# Editing a nanobody against a clostridial helix-turn-helix protein

The target is a helix-turn-helix domain-containing protein from Clostridia.

Target sequence: MARKDECREFKSMDDLPLMLTPYDLRDFLGKGQRQTYELINRDDFPKVKDGPHIKIPKWLLIEYINDKVRKGEPL

Starting nanobody, numbered sequentially rather than by an antibody scheme: QVQLQESGGGLVQAGGSLRLSCAASGSTSSIVIMGWYRQAPGKQRELVAHSNDVGYIDYADSVKGRFTISRDNAKNTVYLQMNSLKPEDTAVYYCNAIARVSLGNYEPYWGQGTQVTVSS

All the structures and binding effects described here are computational predictions, not measurements.

## Design 1: D53S

The edit D53S replaces an aspartate in the binder's CDR2 loop with a smaller, neutral serine. The aspartate only grazes the target's W59.

Predicted binding stays about the same, and the starting design remains the running best. S53 makes no lasting contact with the target, which suggests that neither the negative charge nor the brush with W59 contributes much in this design.

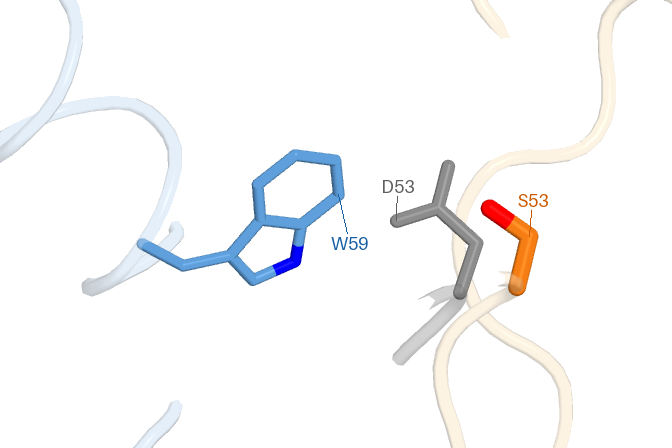
D53S beside the target's W59, with the old side chain in gray, the new one in orange and the target in blue. These views use one predicted model apiece and draw its polar contacts as dashes; the text follows the consensus of the predictions, so the two can differ.

## Design 2: L103N

In the binder's CDR3, L103 rests against D44, a loop residue of the target. L103N trades the hydrophobic side chain for a polar one of similar size.

The design is predicted to bind about as tightly as the running best, so the edit is not kept. N103 lies against D44 just as leucine does. This contact apparently does not need a hydrophobic partner.

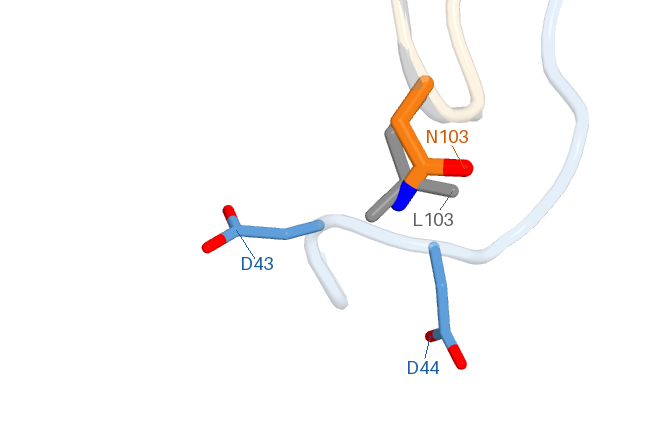
L103N with the target's D43 and D44.

## Design 3: V54A

V54A trims a CDR2 side chain to a single methyl group. The original valine leans on W59, a tryptophan in one of the target's helices.

There is little change in predicted binding, and valine stays. Alanine has no steady hold on the target, so the contact that valine makes with the tryptophan is probably worth little.

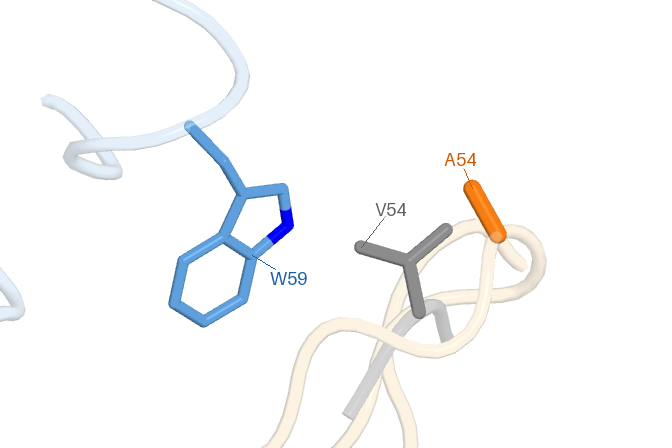
V54A next to the target's W59.

## Design 4: Y106G

The binder's Y106, in CDR3, nestles against the target's P46, K47, V48 and L60, while its backbone hydrogen-bonds to the backbone of K47 and K49 in a target strand. Y106G removes the side chain altogether.

This design is predicted to bind more weakly than the running best and is set aside. The prediction settles on no reliable binding arrangement, so new contacts cannot be read. Glycine probably leaves a largely hydrophobic patch uncovered, and its flexibility may also loosen the backbone pairing.

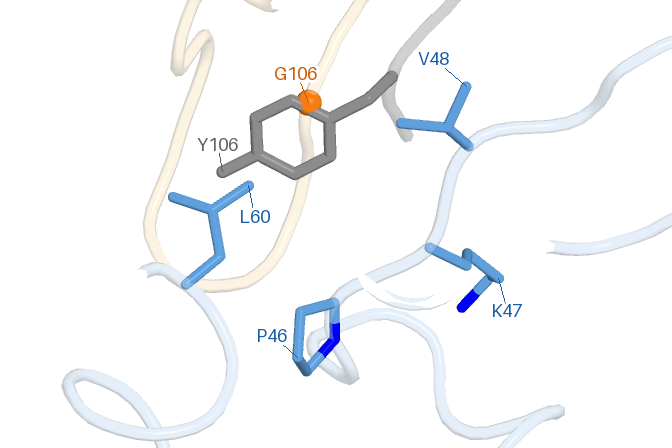
Y106G among the target's P46, K47, V48 and L60.

## Design 5: G104S

G104S adds a small polar side chain to a CDR3 glycine whose backbone hydrogen-bonds to that of the target's K47.

The serine variant is predicted to bind more weakly, so glycine is retained. How the variant sits on the target is uncertain. Glycine fits tight spaces and adopts backbone angles that other residues find costly, and either property could help this loop lie against the target strand.

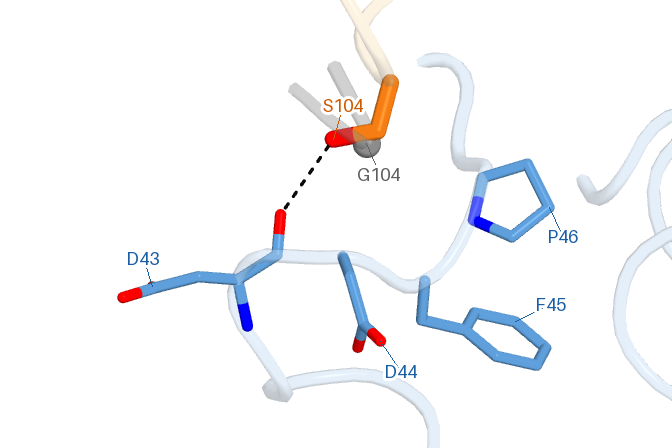
G104S alongside the target's D43, D44, F45 and P46.

## Design 6: V54T

The binder's V54, which touches the target's W59, becomes threonine. V54T preserves the branched shape but swaps a methyl group for a hydroxyl.

Predicted binding is essentially level with the running best, which stays as it is. T54 has no consistent target contact, while I33 in the binder's CDR1 picks up one with the target's P57. The shifts may offset each other, or both may simply be minor.

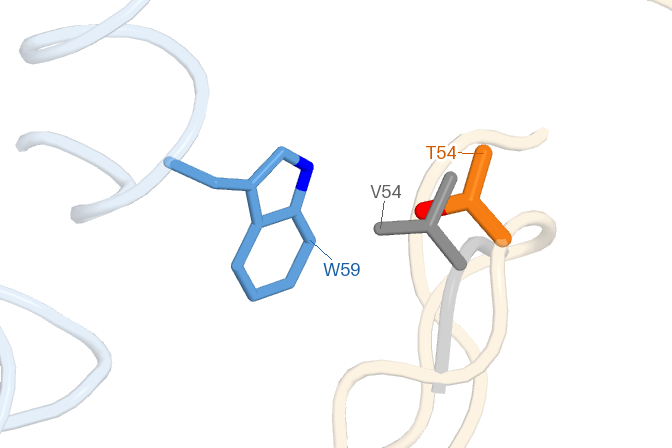
V54T and the target's W59.

## Design 7: L103R

L103R puts a long, positively charged arginine in CDR3, where leucine sits against the target's negatively charged D44.

The design is predicted to bind about as well as the running best, and the edit is left behind. R103 keeps the packing against D44 and adds a salt bridge to it. A likely reason this brings no gain is that both charges must give up favorable interactions with water in order to pair.

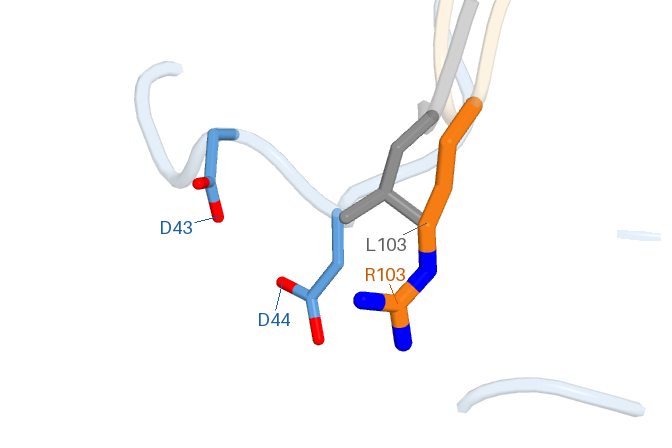
L103R near the target's D43 and D44.

## Design 8: D53F

In CDR2, D53F installs a large aromatic ring in place of the aspartate that skims the target's W59.

The result is predicted to bind more weakly, leaving the running best unchanged. No dependable pose emerges to show whether the rings meet. Since serine is tolerated here, the bulk or hydrophobicity of phenylalanine is a likelier cause than the loss of charge.

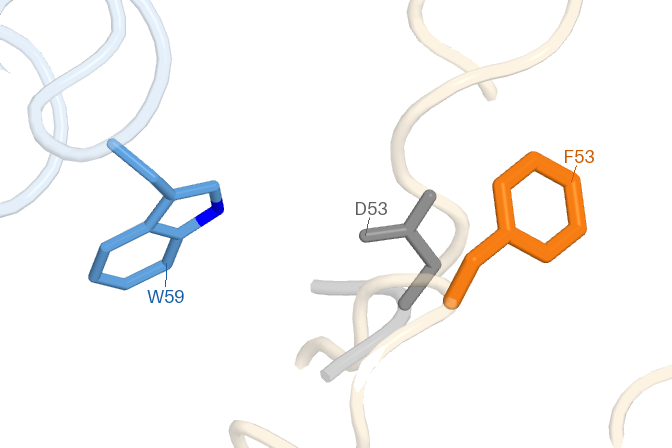
D53F with the target's W59.

## Design 9: V54W

V54W exchanges the compact CDR2 valine, which lies against the target's W59, for a tryptophan.

Compared with the running best, this design is predicted to bind more weakly, and it is dropped. Its placement on the target is unresolved. Alanine and threonine are both accepted at this position, so a plausible reading is that the broad double ring needs more room than the site offers.

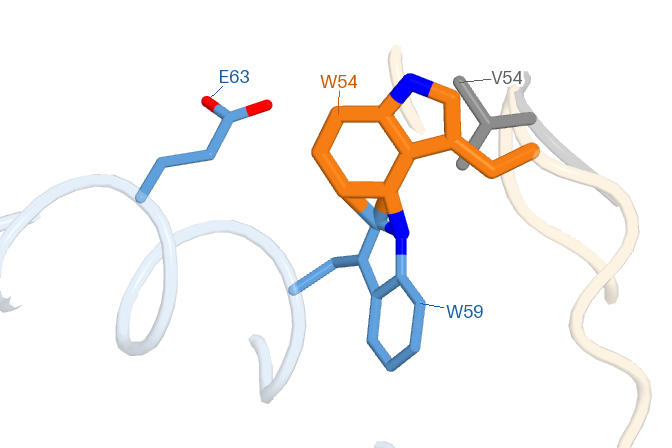
V54W beside the target's W59 and E63.

## Design 10: Y106W

Y106W enlarges the aromatic side chain in CDR3. The tyrosine it replaces contacts the target's P46, K47, V48 and L60 and pairs its backbone with K47 and K49.

With tryptophan, the nanobody is predicted to bind more weakly, so tyrosine stays. The modelled complex is too uncertain to assign contacts. Taken with Y106G, the result suggests a site that needs filling but cannot easily accommodate a larger rigid ring.

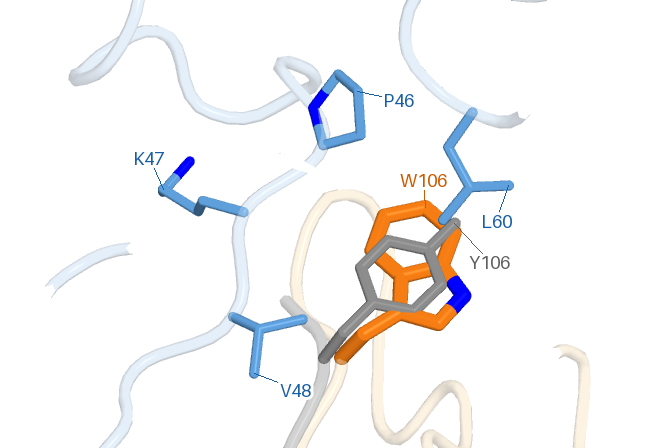
Y106W with the target's P46, K47, V48 and L60.

## Design 11: N52T

The binder's N52 is another CDR2 residue that rests on the target's W59. N52T replaces its amide with a branched side chain bearing a hydroxyl.

Predicted binding hardly moves, and the starting design is still the running best. T52 maintains the contact with W59, though the binder's Y56 loses its contact with the target's L18. Either small polar residue seems able to serve at position 52.

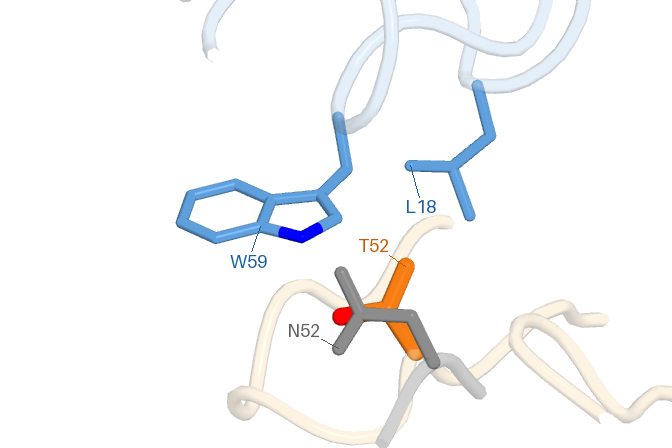
N52T with the target's L18 and W59.

## Design 12: N105T

N105T changes an asparagine to threonine in CDR3, between G104 and Y106. The asparagine makes only glancing contact with the target's K47 and K49.

This design is predicted to bind more tightly and becomes the running best. T105 packs against K49, and the binder's L103 gains a contact with the target's D43. Threonine branches close to the backbone and favors extended conformations, so it may steady the segment that pairs with the target strand as well as adding packing of its own.

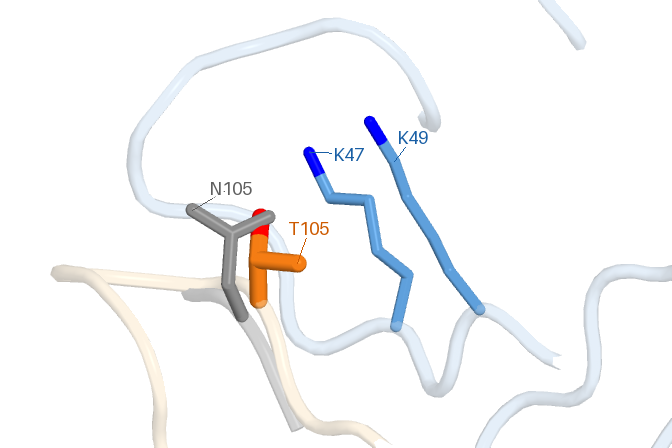
N105T next to the target's K47 and K49.

## Design 13: G104R

In the running best, which now carries T105, the backbone of G104 hydrogen-bonds to the target backbone at D43 and K47. G104R gives this CDR3 position a long, charged side chain.

The variant is predicted to bind far more weakly and is discarded. It finds no well-defined position on the target. With serine also unfavorable, the likely explanation is that a side chain here crowds the target or distorts the loop, outweighing any attraction to nearby target aspartates.

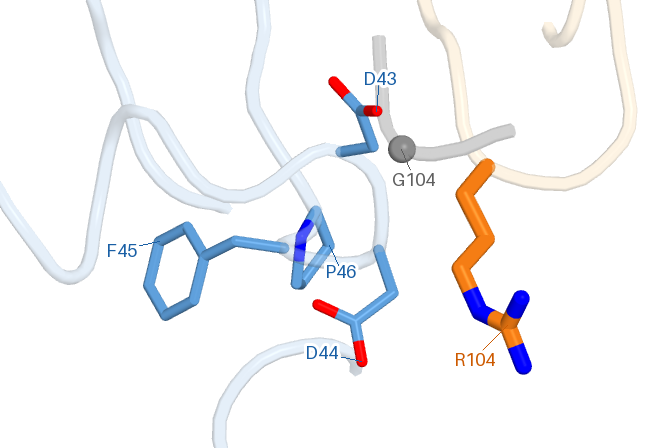
G104R beside the target's D43, D44, F45 and P46.

## Design 14: V54I and Y56E

Two CDR2 edits come together: V54I lengthens a hydrophobic side chain by one carbon, and Y56E replaces an aromatic ring with a negatively charged glutamate. Although V54 and Y56 touch the target in the starting design, neither does so steadily in the running best.

The pair is predicted to bind far more tightly, and both edits enter the new running best. I54 packs against the target's W59, and E56 against its L18. Isoleucine may supply extra reach without the bulk of tryptophan, while glutamate may lay its carbon stem on the leucine and leave its charge in water. Neither edit is tested alone, so the gain belongs to the pair.

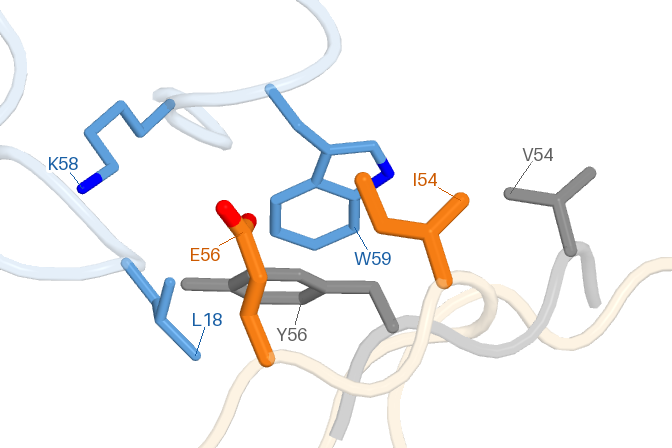
V54I and Y56E with the target's L18, K58 and W59.

## Design 15: I57L

I57L moves the branch point of a CDR2 side chain without changing its size. The original isoleucine only brushes the target's L18.

The leucine version is predicted to bind more weakly, so design 14 remains the running best. L57 makes a similarly faint contact, now with the target's W59. These marginal contacts do not explain the loss.

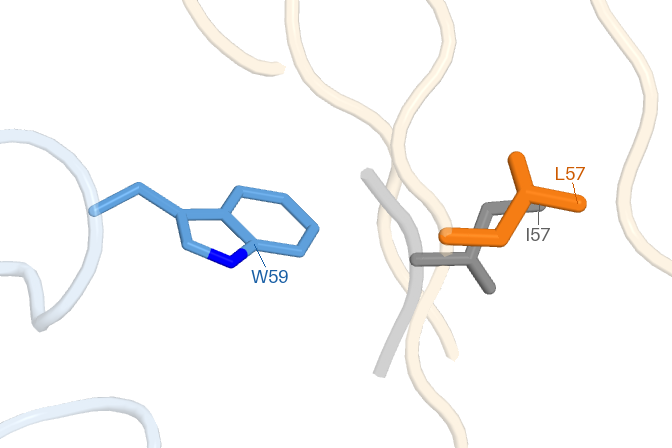
I57L near the target's W59, with the old binder laid onto the new pose.

## Design 16: Y106M

Y106M substitutes a flexible, hydrophobic methionine for the CDR3 tyrosine. In the running best, that tyrosine still lies against the target's P46, K47, V48 and L60, with backbone hydrogen bonds to K47 and K49.

The design is predicted to bind more tightly and takes over as the running best. M106 preserves all those interactions and also reaches the target's P57. The backbone hydrogen bond between the binder's G104 and the target's D43, absent from design 14, returns. Methionine probably molds itself to a patch that glycine leaves empty and tryptophan fits poorly, although those two were tried in the starting design.

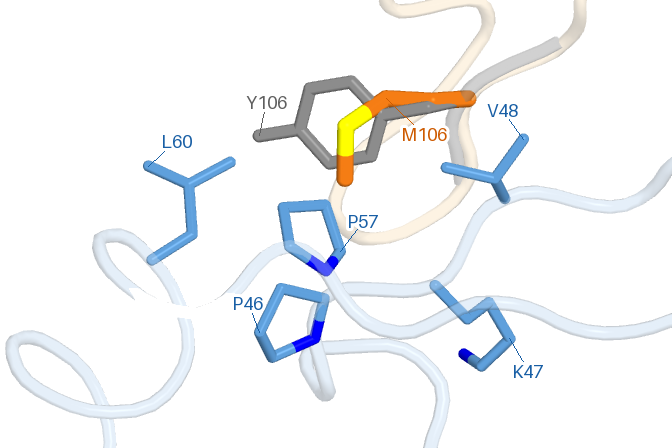
Y106M among the target's P46, K47, V48, P57 and L60.

## Design 17: R100S and G104L

Both edits fall in CDR3. R100S shortens an arginine that lightly touches the target's L60, and G104L adds a branched hydrophobic side chain where glycine bonds to the target backbone at D43 and K47.

Together they give a design predicted to bind far more weakly, and neither is carried forward. No trustworthy pose is available for reading contacts. G104L is the natural suspect, given the results with serine and arginine at that position, but a contribution from R100S cannot be excluded.

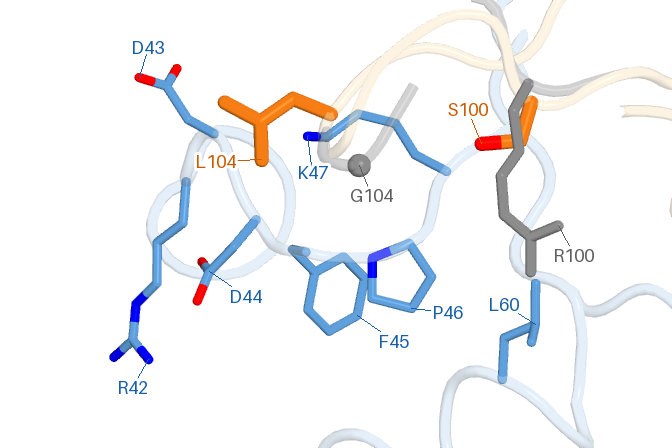
R100S and G104L, with the variant laid onto the earlier design's pose, beside the target's R42 through K47 and L60.

## What this target wants from a binder

The best design overall is design 16, which carries V54I, Y56E, N105T and Y106M. It is predicted to bind far more tightly than the starting nanobody, and its interface is modelled with confidence.

Final sequence: QVQLQESGGGLVQAGGSLRLSCAASGSTSSIVIMGWYRQAPGKQRELVAHSNDIGEIDYADSVKGRFTISRDNAKNTVYLQMNSLKPEDTAVYYCNAIARVSLGTMEPYWGQGTQVTVSS

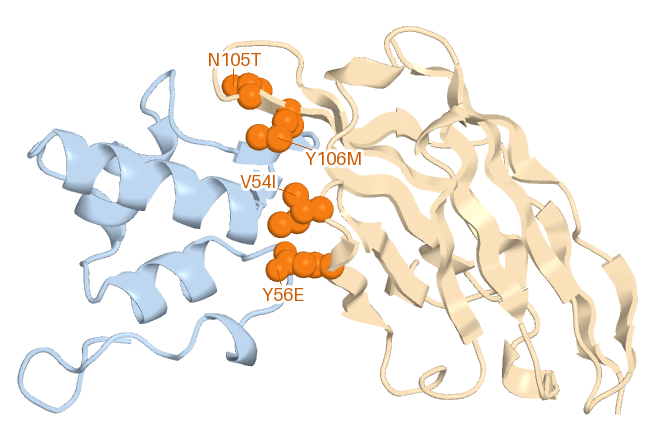
The whole final complex, with the target in pale blue, the binder in pale orange and the side chains that differ from the start as orange spheres.

The predictions favor a CDR3 that pairs its backbone with the target strand from K47 to K49. That means glycine at binder position 104, bonding to the target's D43 and K47, and threonine over asparagine at 105, against K49. Position 106 does best with a flexible hydrophobic methionine, which spans the target's P46, K47, V48, P57 and L60. Around this core, the binder's I98 contacts the target's M19 and V48, and its P108 meets the target's D50, though neither was edited.

The rest of the interface centers on the target's W59 and L18. The binder's V32, I33, N52 and I54 gather around W59, and its D53 hydrogen-bonds to that residue. The binder's I33, E56 and D58 lie against L18, with D58 also bonding to its backbone. Here the predictions favor modestly sized polar residues at binder positions 52 and 53, isoleucine at 54 together with glutamate at 56, and isoleucine over leucine at 57.

They argue against replacing the binder's G104, putting glycine or tryptophan at 106, or introducing bulky aromatic rings at 53 or 54. Position 103 accepts hydrophobic, polar and positively charged side chains alike, and even a salt bridge from there to the target's D44 brings no predicted gain.